Designing a minibinder against oxidized purine nucleoside triphosphate hydrolase

The target is an oxidized purine nucleoside triphosphate hydrolase from Microbacteriaceae, or possibly one domain of it.

Target sequence: MGLPEVCVVYVLREGPRGTEVLLGRKRRGLGEGRVVAPGGKLEPGESPVDAAVRELHEESGLVARAADLEPRGVLDYSFPHRPAWSQRSHVFLCRRFDGRVTESSELAADFIAVEQVPFERMWDDARLWLPDVLRGGGPVRLRVEFGADLASVASWSPATAQTNVPATSSARSEITEAIESVSE

Starting binder, a three-helix protein of 68 residues: ENLEAGFSPKVRGMARMQLRQVKDWIKKGNYQALLNFLAWAKKNSKRLYGKDVKLFQDFVRELFEKYS

The two are predicted to dock like this:
Amino acid sequence: MGLPEVCVVYVLREGPRGTEVLLGRKRRGLGEGRVVAPGGKLEPGESPVDAAVRELHEESGLVARAADLEPRGVLDYSFPHRPAWSQRSHVFLCRRFDGRVTESSELAADFIAVEQVPFERMWDDARLWLPDVLRGGGPVRLRVEFGADLASVASWSPATAQTNVPATSSARSEITEAIESVSE
Amino acid sequence: ENLEAGFSPKVRGMARMQLRQVKDWIKKGNYQALLNFLAWAKKNSKRLYGKDVKLFQDFVRELFEKYS
């Protein structure tokens, strides 16, 4: 049985008060009560982008074309203390859409200034990557592990396996050099 | 140590989470993960840390000296 796949779509709007993002309080299910963007589980055979379009409409009333969704990352979530919650999330930005926001049974969403995103009400990992994505950064590729409290990030890593630095007998000097080069 | 001291508000949350992970890698001797992260951080340093890059570097150096 494979890992569940989900999507999330961050809709951006420009206005006189700057860039805004569509977020809302989740009304039920995993993460109930947290602030999230529209999203949900992929249906069997459904592509991540098609799921994102469908979920955006179902949860917010907004209509977007798949071609206008920008892939911005893939996050592998691990919950060792509740394995059924583990999932792969596909992250999209959306800058073009039609319609107006309507409330749904799943999500009470509205546009929030990106400077006012309430990270303390979101999943703990969002501070790690979401600000960058909202400014057009990425794509992000992360592994994120949650701790026993099912709420705090216990560990994480970039998931880019092809750029491993070779381990050698002089690992200490390599680490010192790598530390000093961060600011170059 | 206070891993959030001195970071600008925009960077503070991210930096705290990164430094906590760096500390764990050092304490467990997972130097391959540390090196992979440092290469990634170097490549993205201006975008991630802005003016705080030297402060971040100082914290990583301190953690390595203390726990390695």

The site on the target includes a helical patch from Asp124 to Arg135, a strand around Trp156, the loop that follows, and a helix from Ala171 to Val182. Residues numbered above 100 belong to the target, and all others named here belong to the binder.

Every structure is modeled, and every binding outcome is predicted from such models rather than measured. Each mutant is made from, and compared with, the best design so far, which we call the template.

The V60S mutant's predicted affinity for the target decreases. Val60, on the binder's third helix, rests against the target's Ile179, whereas the serine mutant cannot be placed reliably. A small polar side chain probably makes a poor partner for isoleucine. Valine stays.

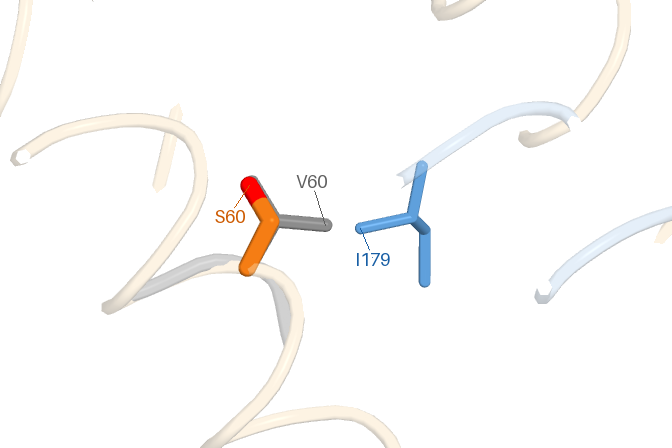
V60S, overlaid on the template's pose near target Ile179, with the old side chain gray, the new one orange and target residues blue. Dashes in these pictures mark polar contacts in a single prediction; the description keeps to bonds found in a majority of the models.

For F64Y, the prediction is improved binding relative to the template. Both rings lie against the target's Arg172, Ile175 and Ile179, so the contacts do not explain why the added hydroxyl helps. This mutant becomes the template.

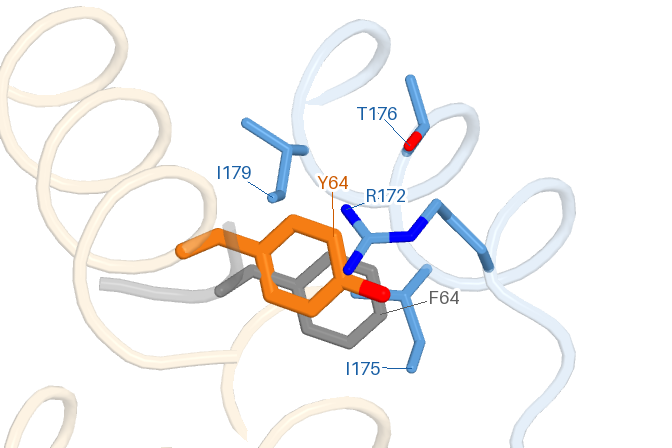
F64Y beside target Arg172, Ile175, Thr176 and Ile179.

When R47P is introduced, the modeled complex is far weaker. Arg47, on the second helix, forms a salt bridge with the target's Asp132, touches Gly137 and hydrogen-bonds through its backbone to Arg135. The mutant has no dependable pose. Proline removes the charge and constrains the backbone, and either could matter.

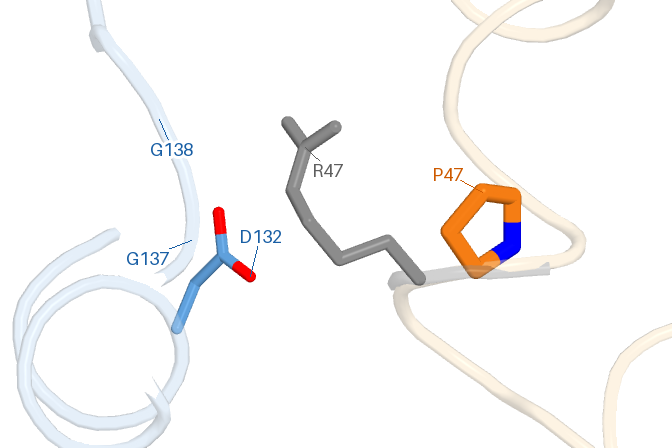
R47P, overlaid on the template's pose near target Asp132 and Gly137.

The binder with Q21D, R47P and V53T is predicted to underperform the template by a wide margin. Gln21, on the first helix, meets the target's Ser155 and Trp156 and hydrogen-bonds to the latter's backbone. Val53, on the third, touches Val182 and Ser183. No clear binding arrangement emerges, and since R47P is already very costly alone, the other swaps cannot be judged.

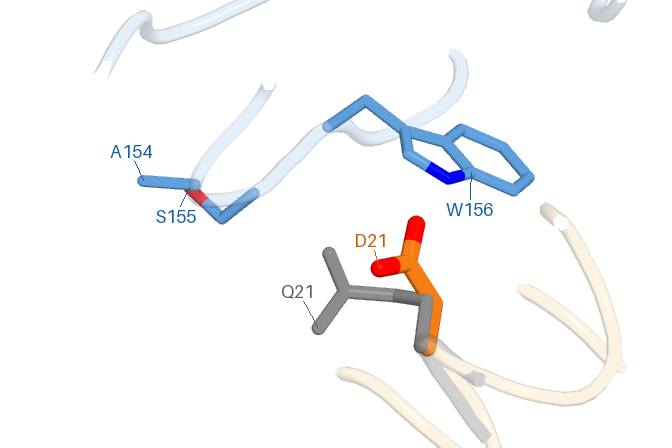
Q21D, overlaid on the template's pose near target Ser155 and Trp156.

Next come K10E, R47Q and L48W. This binder is expected to bind much more weakly than the template, where Lys10 touches the target's Arg135 and both Arg47 and Leu48 meet Asp132. Its own contacts are uncertain. Glutamine cannot keep the salt bridge, but the charge reversal at position 10 or the bulk at 48 may also contribute.

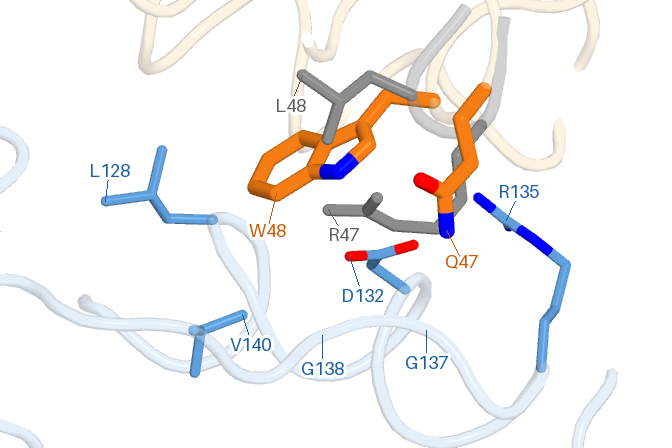
R47Q and L48W, overlaid on the template's pose near target Leu128, Asp132 and Arg135.

The computed effect of Q32L, L34S and N36K on binding is strongly detrimental. On the second helix, Gln32 and Asn36 hydrogen-bond to the backbone of the target's Val165, while Leu34 grazes Ile175. The mutant's placement is unresolved. Leucine cannot supply glutamine's side-chain hydrogen bond, and serine gives up hydrophobic bulk, but no single swap can be blamed.

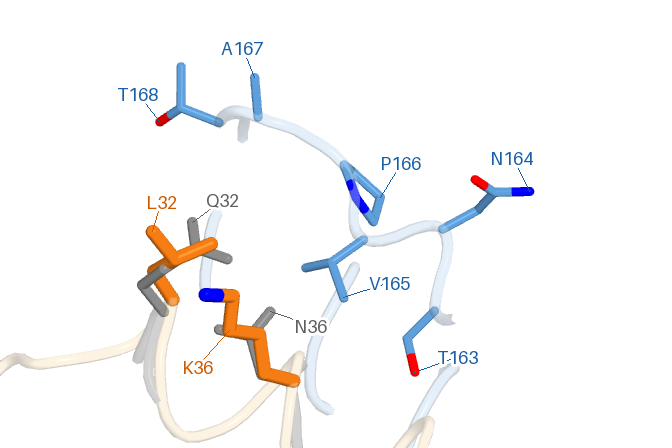
Q32L and N36K beside the target loop from Thr163 to Thr168.

The Q32G mutant's predicted affinity falls. Glycine loses the hydrogen bond to the target's Val165 and only brushes that residue. That loss, perhaps with glycine's tendency to loosen helices, may account for the result.

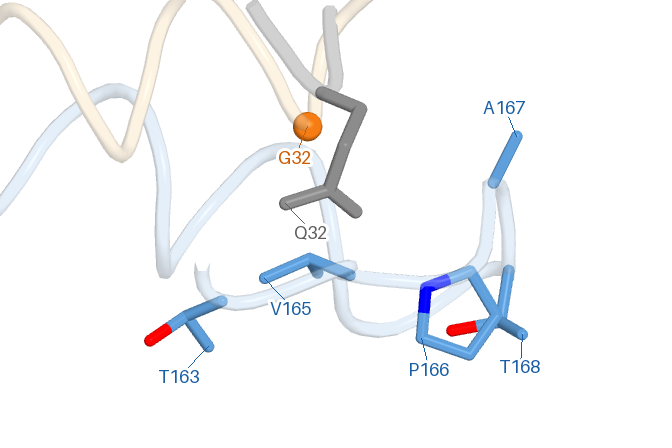
Q32G near target Thr163, Val165 and Ala167.

For Q32G, A33N and Y64F together, the prediction is improved binding. Gly32 again gives up its hydrogen bond, and Phe64 keeps tyrosine's partners. Asn33 reaches the target's Pro158, where alanine had no steady contact. Elsewhere, the binder's Trp25 settles against Trp156 and Pro158, while Arg47 loses its packing against Asp132. Since Q32G alone hurts and Y64F undoes an earlier gain, A33N is a plausible contributor, though it is never tested alone. All three swaps pass into the template.

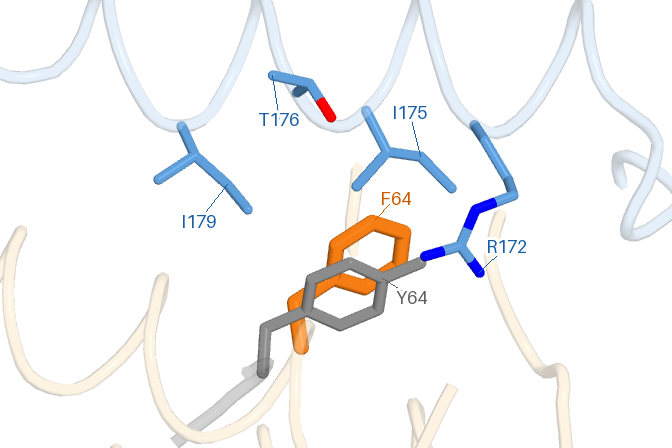
Y64F beside target Arg172, Ile175 and Ile179.

When M17W and N30L are introduced, the modeled complex is much weaker. Met17, on the first helix, sits against the target's Arg127, Leu128 and Val153, while Asn30, in a loop, just reaches Asn164. The mutant yields no trustworthy pose. Tryptophan may be too large here, although the loop swap could share responsibility.

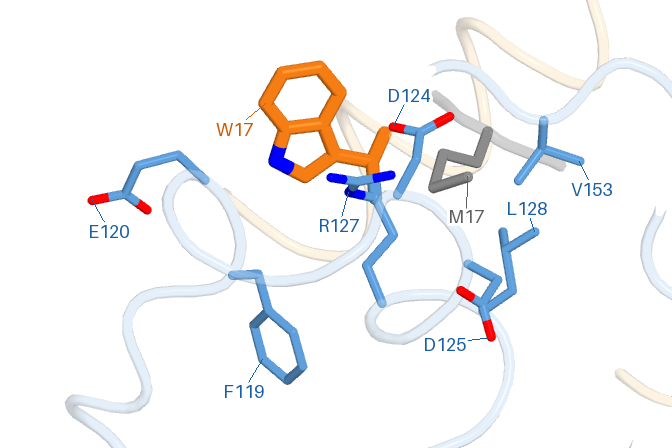
M17W among target Asp124, Arg127, Leu128 and Val153.

The binder with M17L and N36Q is predicted to outbind the template. Leu17 loses contact with the target's Val153 but keeps Arg127, Leu128 and the backbone hydrogen bond to Trp156. Where Asn36 only skims Pro158 and Gln162, the longer Gln36 rests on Pro158 and hydrogen-bonds to Thr160. The binder's Leu34 also gains packing against Ile175. Glutamine's reach or leucine's compact fit could explain the gain, and both are carried forward.

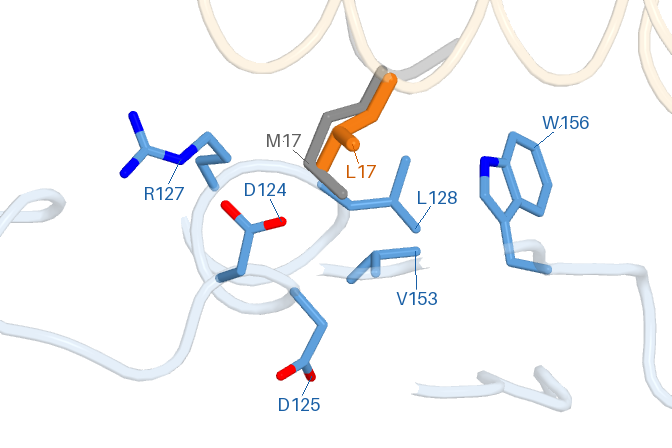
M17L among target Arg127, Leu128, Val153 and Trp156.

Now take L17F and S68Q. This binder is expected to bind far more weakly than the template. Phe17 touches the target's Leu128 and Val153 but loses Arg127 and the bond to Trp156. The binder's Arg20 also loses its hydrogen bond to Val153, and Arg47 its packing against Arg135. At the chain's end, Gln68 keeps serine's bond to Arg172, so the larger ring at 17 is the likelier cause.

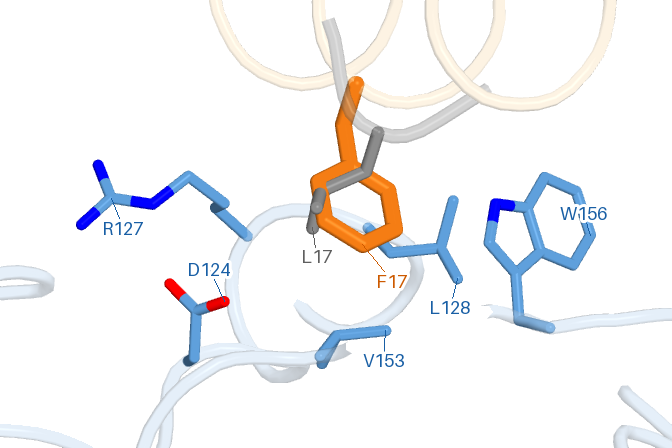
L17F among target Arg127, Leu128, Val153 and Trp156.

The computed effect of Q18Y and A41F is detrimental. Tyr18, on the first helix, keeps glutamine's contact with the target's Trp156, adds packing against Leu128 and hydrogen-bonds to that leucine's backbone. Phe41, unlike alanine, reaches Val182, and the binder's Trp40 meets Asp132. However, Leu34 leaves Ile175, and Arg47 loses its backbone bond to Arg135. These losses may outweigh the additions.

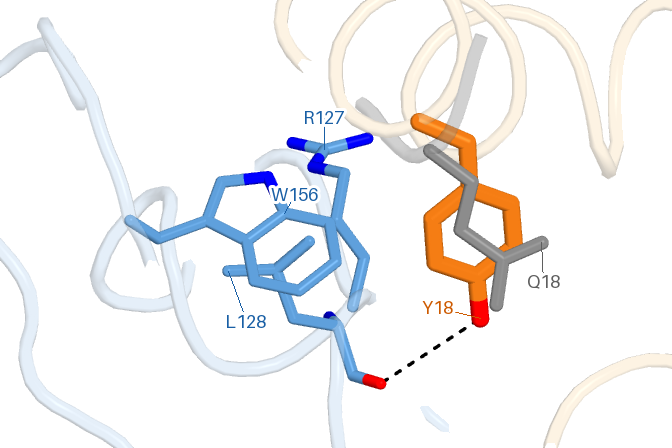
Q18Y beside target Arg127, Leu128 and Trp156.

With Q18Y, G50K and S68Q, predicted affinity decreases. Tyr18 makes the same new contacts, loop position 50 has no steady target partner before or after, and Gln68 touches Arg172 without the hydrogen bond. The binder's Leu17, Trp40 and Ala41 gain packing, but Leu48 leaves Asp132, and Arg47 loses both its salt bridge and its backbone bond. Disruption of that patch is a possible explanation.

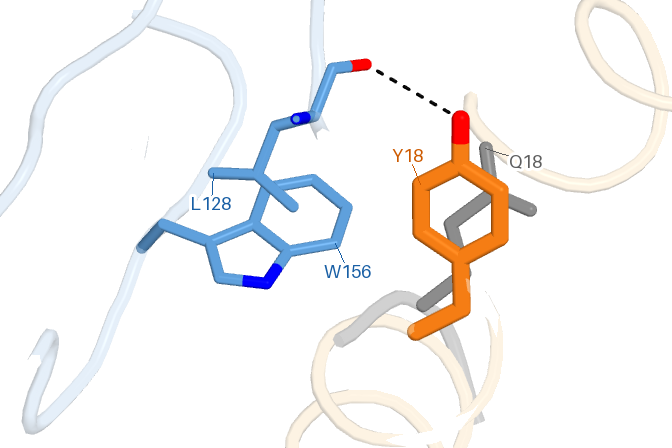
Q18Y near target Leu128 and Trp156.

For Q18Y, R47P and S68Q, the prediction is weakened binding. Tyr18 again reaches the target's Leu128, and Gln68 bonds to Arg172. Pro47 retains only packing against Arg135. The binder's Asn44 now bonds to Arg135 and Phe56 touches Val182, while Gln57 loses packing against Ile179. The new contacts apparently fail to offset what is lost.

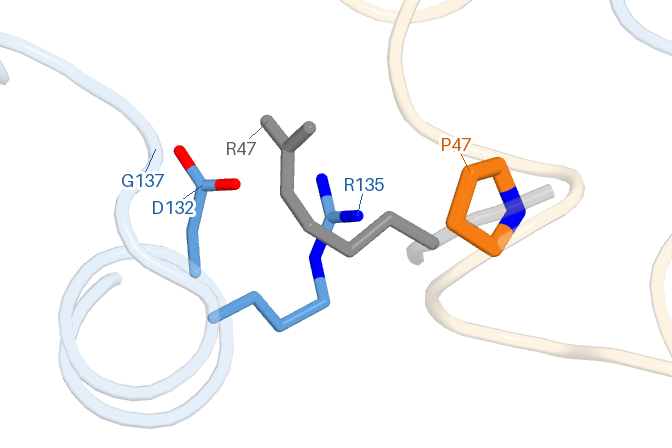
R47P beside target Asp132, Arg135 and Gly137.

When Q18Y is introduced alone, the modeled complex is far weaker. Tyrosine still keeps the target's Trp156 and adds Leu128, while the binder's Met14 gains Arg127 and Val53 loses Val182. These contacts do not explain so large a drop, nor why the combinations containing Q18Y suffer less. A side chain that gains contacts need not improve the whole design.

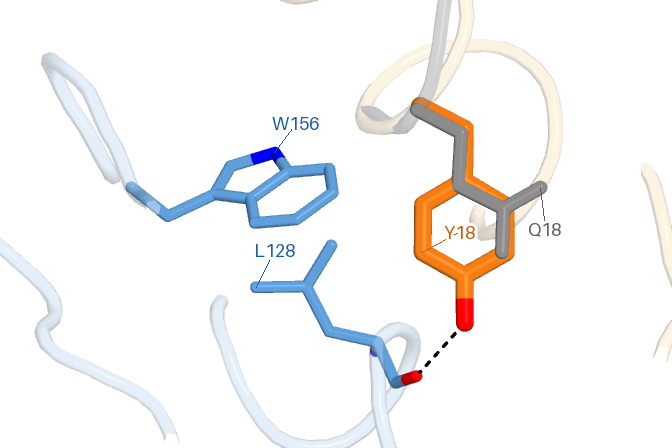
Q18Y with target Leu128 and Trp156.

The best design overall carries M17L, Q32G, A33N and N36Q, with position 64 back at phenylalanine. It is predicted to bind far better than the start, and its interface is modeled with confidence.

Final sequence: ENLEAGFSPKVRGMARLQLRQVKDWIKKGNYGNLLQFLAWAKKNSKRLYGKDVKLFQDFVRELFEKYS

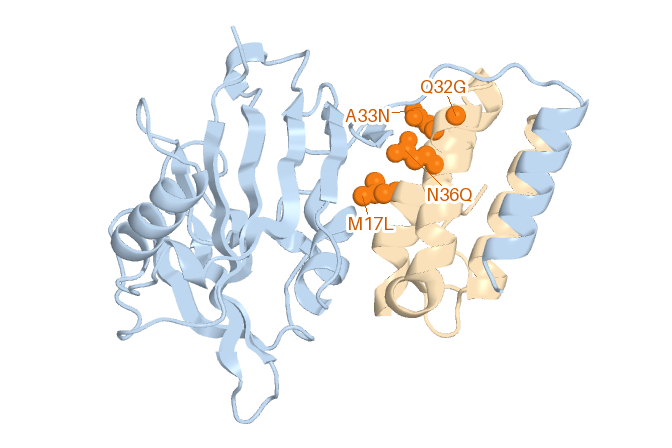
The whole final complex, with the target pale blue, the binder pale orange and side chains that differ from the start as orange spheres.

What, then, does this target want? Along its last helix, the predictions favor hydrophobic partners: Val60 against Ile179, and an aromatic ring at binder position 64 against Arg172, Ile175 and Ile179. The binder's Leu34, Leu35 and Leu38 extend that surface, and Gln57 and Arg61 add polar links, though none of these is tested alone. At the target's Asp132, the predictions favor the positively charged Arg47.

Near the target's Leu128 and Trp156, they favor a medium-sized aliphatic residue at binder position 17 and glutamine at 18, with Gln21 and Trp25 lining the strand. Near Pro158 and Thr160, the polar amides Asn33 and Gln36 are favored, but only as parts of combinations, as is Gly32. The predictions argue against serine at 60, proline or loss of charge at 47, tyrosine at 18 and, less certainly, large rings at 17.